Scientist: The target is the H15 domain of mouse histone H1.9: RKPTMSYVILKTLADKRVHNCVSLATLKKAVSITGYNMTHNTWRFKRVLQNLLDKGMIMHVTCCKGASGSLCLCK

The starting design is a 91-residue minibinder: GIRIRMYIDDDRAVESIYDKSLSDEENARRMFRKVRDKLRKYGKDELLKIAEEIEENVEKYIKSDIYDVFERFMDIADEMGYETGLDVEEN

Backbone model:
Amino acid sequence: RKPTMSYVILKTLADKRVHNCVSLATLKKAVSITGYNMTHNTWRFKRVLQNLLDKGMIMHVTCCKGASGSLCLCK
Amino acid sequence: GIRIRMYIDDDRAVESIYDKSLSDEENARRMFRKVRDKLRKYGKDELLKIAEEIEENVEKYIKSDIYDVFERFMDIADEMGYETGLDVEEN
């Protein structure tokens, strides 16, 4: 049994609170370590992230160049 | 078009093309009809009951788009120990 993908993402961000930002690669790895097959779940991962962004639970941090951004918990 | 591939357990997947002439509800029913048929073939009775409930009640699970229904099914299946996945290609 494994927790939902959204829970893993939020927990990873909460655990990294001291730094405030977590890369997409770090979040993807945390989901993978939990037991999700990321070759089958890349689209789903992006959608879950977008839903959390839309709900205002996480936010982008504009501190990165190019394709990979950082994410943090809101409030 | 939009090709939707949902993995139900490991390498067992269902695939459909989203039909833009149909509602999200009808597209979801068509996908879950395929899911139900595949689960019957492989004897996954517990998950089959969940797929049947979702197929009969897709309107209840669609909040913003069709993928809400797939996420609901996959979250339940993941908690039951299945290895689900969702891949969508836009052409």
């Amino acid at each position: 049994r494994k927790p939902t993908m959204s829970y893993v993402i939020l927990k990873t961000l909460a655990d990294k609170r001291v730094h405030n930002c977590v890369s997409l690669a770090t979040l993807k790895k945390a989901v993978s370590i939990t037991g999700y097959n990321m070759t089958h779940n890349t689209w789903r991962f992006k959608r879950v992230l977008q839903n959390l962004l839309d709900k205002g639970m996480i936010m982008h941090v504009t501190c990165c160049k190019g394709a990979s951004g950082s994410l943090c918990l809101c409030k | 078009g939009i090709r939707i591939r949902m993995y139900i357990d490991d390498d067992r997947a269902v695939e459909s093309i989203y039909d833009k002439s149909l509602s999200d509800e009808e597209n979801a029913r068509r996908m879950f009809r395929k899911v139900r048929d595949k689960l019957r073939k492989y004897g996954k009775d517990e998950l089959l009951k969940i797929a049947e409930e979702i197929e009969e009640n897709v309107e209840k699970y669609i909040k913003s788009d069709i993928y809400d229904v797939f996420e609901r099914f996959m979250d339940i299946a993941d908690e039951m120990g299945y290895e689900t996945g969702l891949d969508v290609e836009e052409n």

How does it sit?

Colleague: Every structure and binding effect here is computed, not measured. The binder's third helix and the preceding loop present acidic side chains to a basic surface: D65 and D68 pair with target R47, while E71, D75 and D78 pair with target R44. Binder Y67 lies against target W43 and R47, and the third strand runs alongside target H40 to R44. Each edited binder is compared with the reference, the best design so far.

Scientist: Does L86->N reduce the binder's affinity?

Colleague: Yes, predicted affinity falls sharply. In the third strand, L86 rests on target W43 and shares a backbone hydrogen bond with target H40. Asparagine leaves no reliable pose, perhaps because a polar amide covers tryptophan poorly.

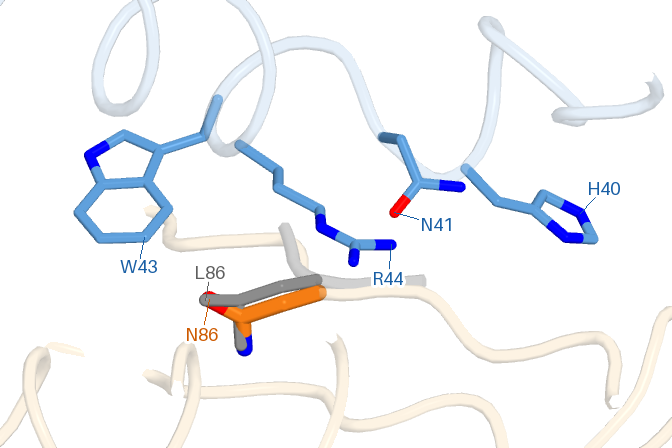
L86->N near target H40, N41, W43 and R44, with the old side chain gray, the new one orange and target residues blue. These views use one predicted model apiece and draw its polar contacts as dashes; the discussion ignores those that don't recur across predictions.

Scientist: Is complex formation favoured or disfavoured by E79->T?

Colleague: Neither; predicted binding is about the same. This third-helix position loses a backbone hydrogen bond to target R1, but binder M80 gains one and binder D78 bonds to target Y36, possibly compensating. The edit is not kept.

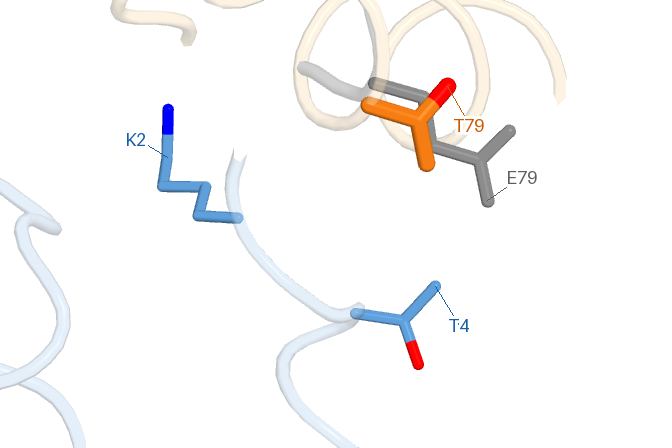
E79->T beside target K2 and T4.

Scientist: True or false: M74->Q strengthens binding.

Colleague: False; modelled binding weakens. Either side chain reaches from the third helix to target R44, but with glutamine, binder E71 and T84 lose their bonds to that arginine. A nonpolar neighbour may position it better.

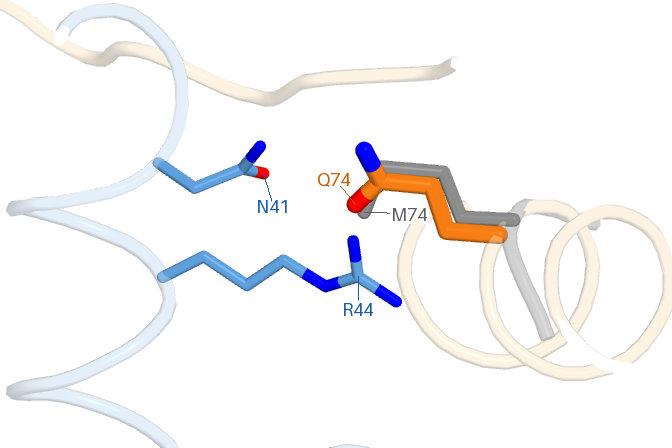
M74->Q with target N41 and R44.

Scientist: Does G85->E reduce affinity?

Colleague: Yes, the predicted loss is large. This third-strand glycine only grazes target H40, N41 and R44, and with glutamate the binder has no dependable placement. There may be no room for a side chain, even a suitably charged one.

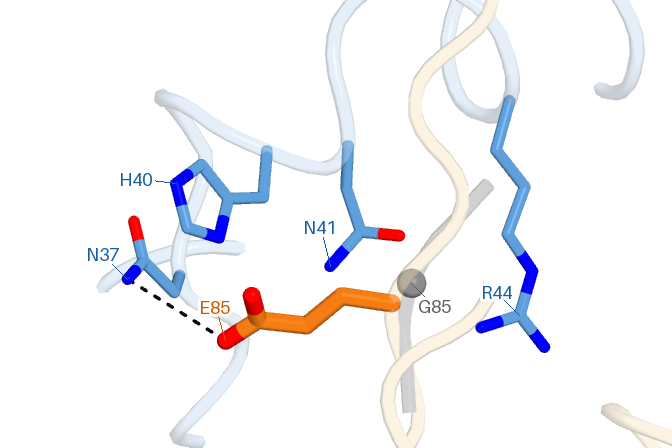
G85->E near target N37, H40, N41 and R44.

Scientist: Is the complex favoured or disfavoured by S64->D?

Colleague: Neither, by prediction. The loop serine only brushes target R47, and aspartate makes no lasting contact, so its charge seems to lack a partner. Contacts gained elsewhere bring no clear benefit, and the starting design remains the reference.

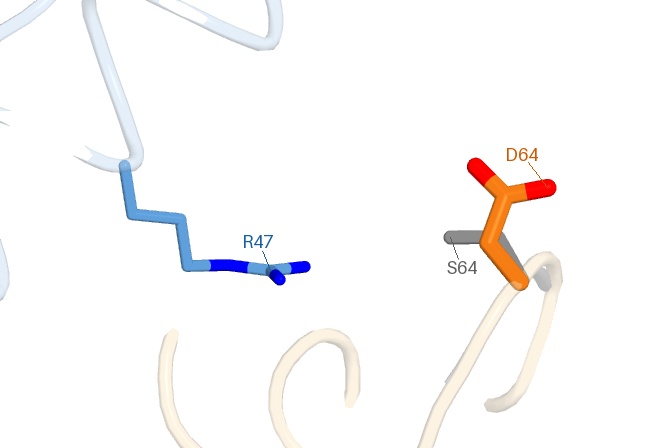
S64->D with target R47.

Scientist: True or false: E83->N strengthens binding.

Colleague: True, predicted binding improves, and this becomes the reference. The loop glutamate skims target K2, and asparagine is just as marginal against target K2 and G35. The contacts don't explain the gain.

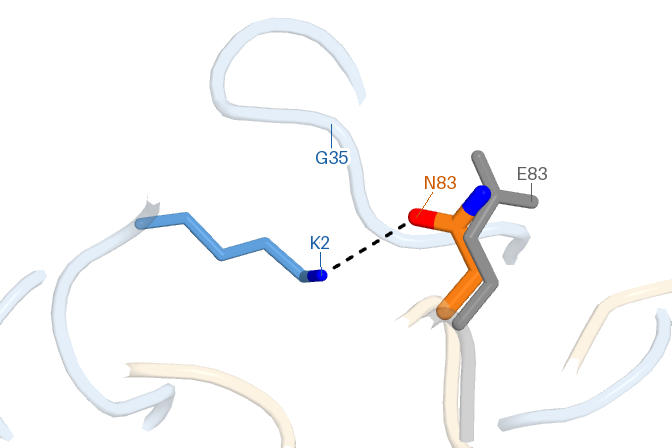
E83->N beside target K2 and G35.

Scientist: Does E71->V/M74->W/D87->W/V88->Y reduce affinity?

Colleague: Yes, computed affinity drops steeply, and no trustworthy pose emerges. Valine cannot keep binder E71's salt bridge to target R44, while bulky rings arrive on the helix and strand near target R44 and W43. Lost charge or crowding could matter, but no single edit can be blamed.

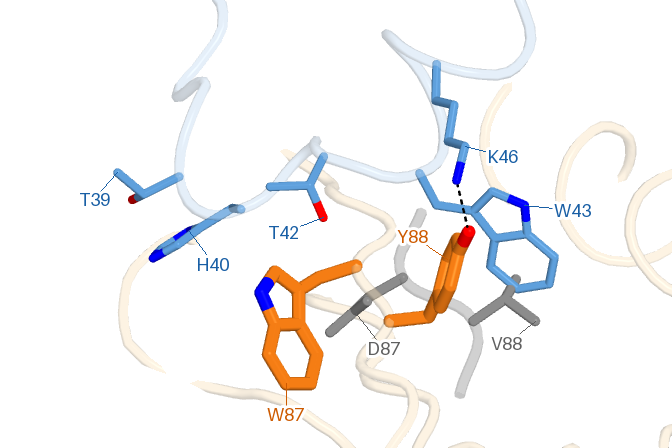
D87->W/V88->Y with target T39, H40, T42, W43 and K46.

Scientist: Is complex formation favoured or disfavoured by Y67->F?

Colleague: Neither; modelled binding is essentially unchanged, so tyrosine stays. Phenylalanine lies against target W43 and R47 in the same way, suggesting that the hydroxyl adds little.

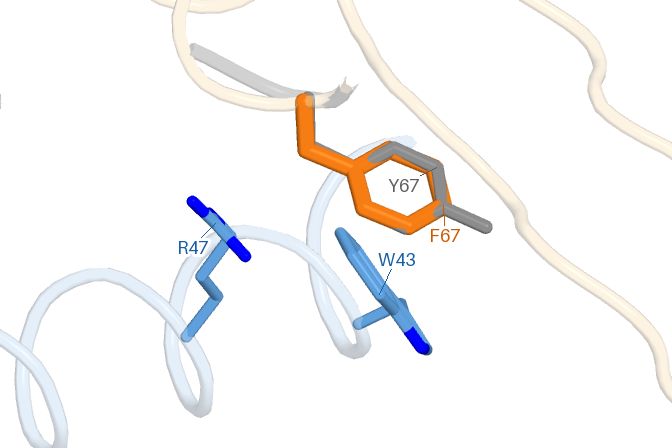
Y67->F beside target W43 and R47.

Scientist: True or false: Y67->L strengthens binding.

Colleague: False; binding is predicted to be far weaker. Leucine still touches target W43 and R47, while binder E71 shifts its salt bridge from target R44 to R47. A flat ring probably fits the tryptophan and arginine better than a branched chain does.

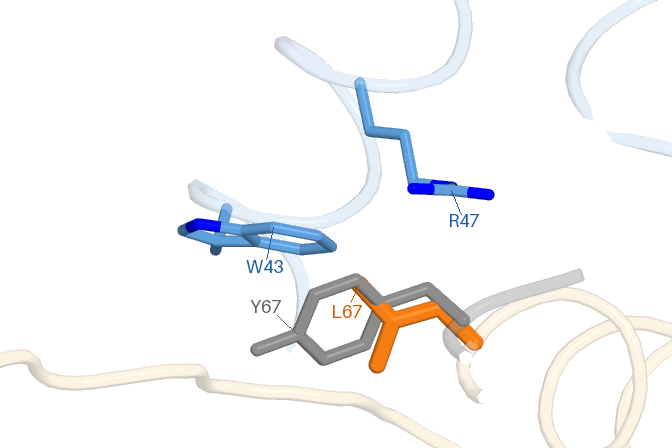
Y67->L beside target W43 and R47.

Scientist: Does D75->L/G81->W/T84->Q/G85->N reduce affinity?

Colleague: Yes, expected affinity is much lower, and the pose is uncertain. In the reference, binder D75 forms a salt bridge and T84 a hydrogen bond with target R44. Both are replaced, and glycines in the loop and strand acquire side chains. Any of these could contribute.

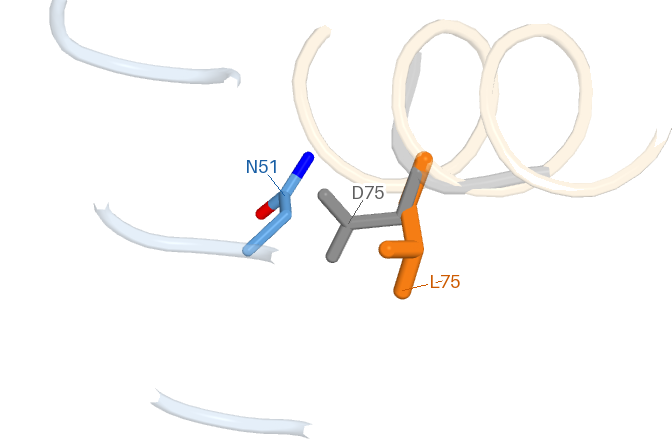
D75->L with target N51, the old binder laid onto the new pose.

Scientist: Is the complex favoured or disfavoured by D87->N?

Colleague: Favoured, in the prediction, so it joins N83 in the reference. The strand aspartate hardly meets target H40 and W43, whereas asparagine hydrogen-bonds to the backbone of target T39, T42 and W43. Its amide can donate to carbonyls as aspartate cannot, which plausibly explains the gain. Other contacts shift too: binder L86 gains a backbone bond to target N41, binder T84 loses its bond to target R44, and binder E71 turns to target R47.

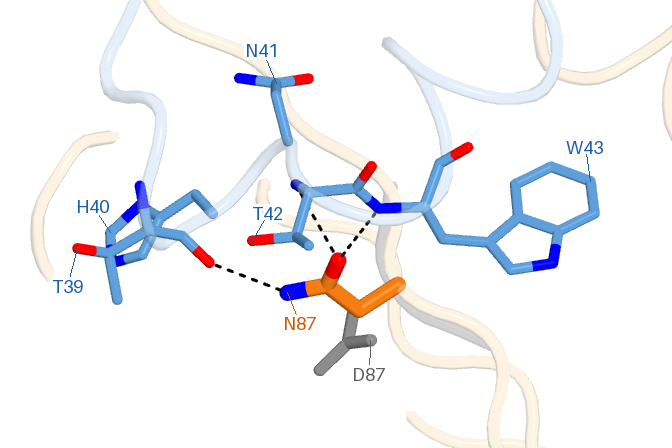
D87->N with target T39, H40, N41, T42 and W43.

Scientist: True or false: G1->M/A13->P/R29->K/M74->L strengthens binding.

Colleague: True, computed binding improves, and all four enter the reference. Only position 74 consistently touches the target, with leucine resting on target R44 as methionine does. Binder T84 regains its bond to that arginine, L86 settles against it, and binder D11 meets target H40. Leucine is a plausible contributor, but its effect isn't isolated.

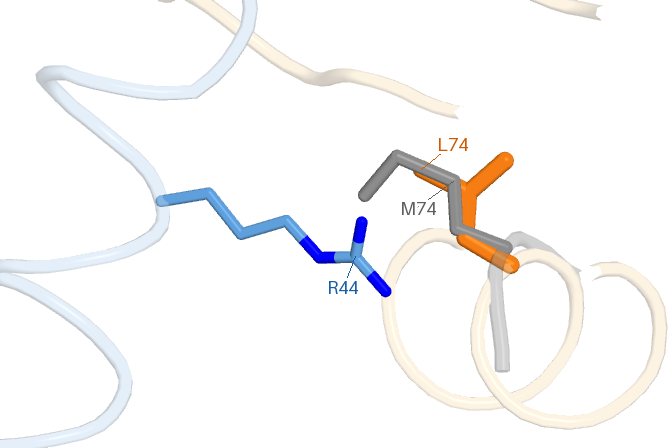
M74->L beside target R44.

Scientist: Does Y67->E reduce affinity?

Colleague: Yes, predicted affinity decreases. Glutamate keeps contact with target W43 and R47 and even adds a salt bridge to the latter. Alongside the phenylalanine and leucine results, this suggests that the ring is worth more here than a charge pair.

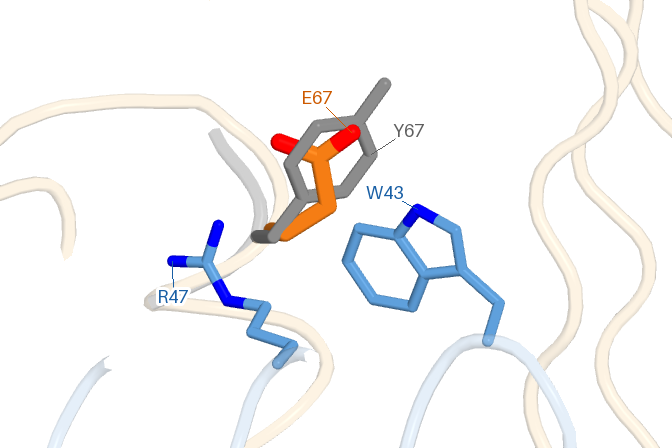
Y67->E beside target W43 and R47.

Scientist: Is complex formation favoured or disfavoured by D65->E/E71->D/M80->E/N87->W?

Colleague: Neither; predicted binding holds steady, and the reference stands. Both swapped acids still pair with target R47, and position 80 stays at the fringe near target R1. Tryptophan trades asparagine's hydrogen bonds for packing against target H40, T42 and W43. That may be an even exchange, though the edits could mask one another.

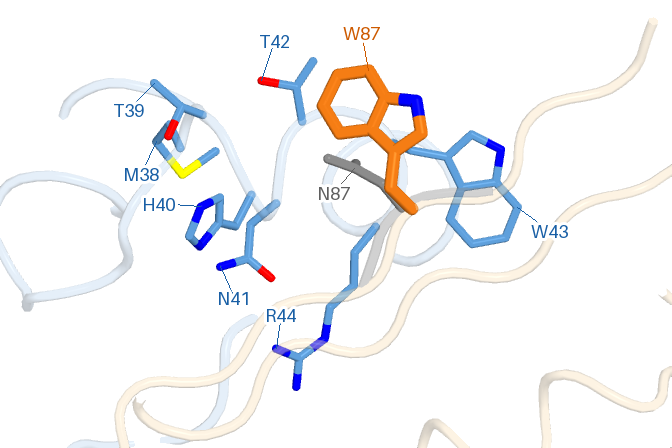
N87->W with target residues M38 through R44.

Scientist: Which design is best overall?

Colleague: The one carrying G1->M/A13->P/R29->K/M74->L/E83->N/D87->N: MIRIRMYIDDDRPVESIYDKSLSDEENAKRMFRKVRDKLRKYGKDELLKIAEEIEENVEKYIKSDIYDVFERFLDIADEMGYNTGLNVEEN

It is predicted to bind far better than the start, with a confidently modelled interface.

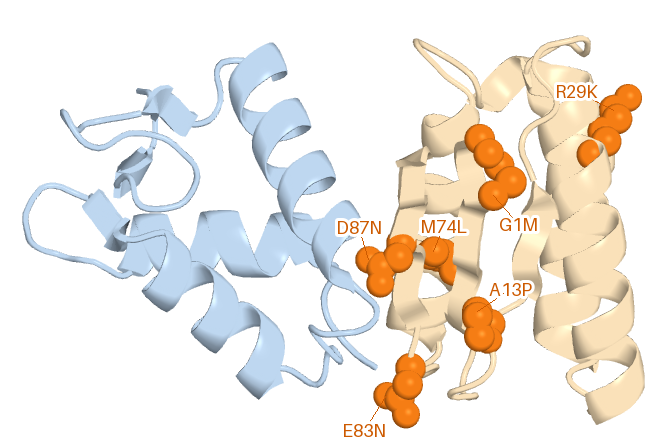
The final complex, with the target pale blue, the binder pale orange and side chains that differ from the start as orange spheres.

Scientist: So what does this target want from a binder?

Colleague: The predictions favour an acidic helix beside a closely fitting strand. Binder acids at 65, 68 and 71 meet target R47, and those at 75 and 78 meet target R44. Among them, position 67 does best with an aromatic ring against target W43 and R47, and 74 with a nonpolar chain such as leucine or methionine.

On the strand, they favour keeping T84 for hydrogen bonding, glycine at 85, and L86 and V88 against target W43. Asparagine beats aspartate at 87, where it bonds to the target's backbone, and beats glutamate at loop position 83 for unclear reasons.

They argue against losing the ring at 67, putting polar amides at 74 or 86, or enlarging G85. Although this surface is basic, simply adding acids brings no predicted gain at the positions tried.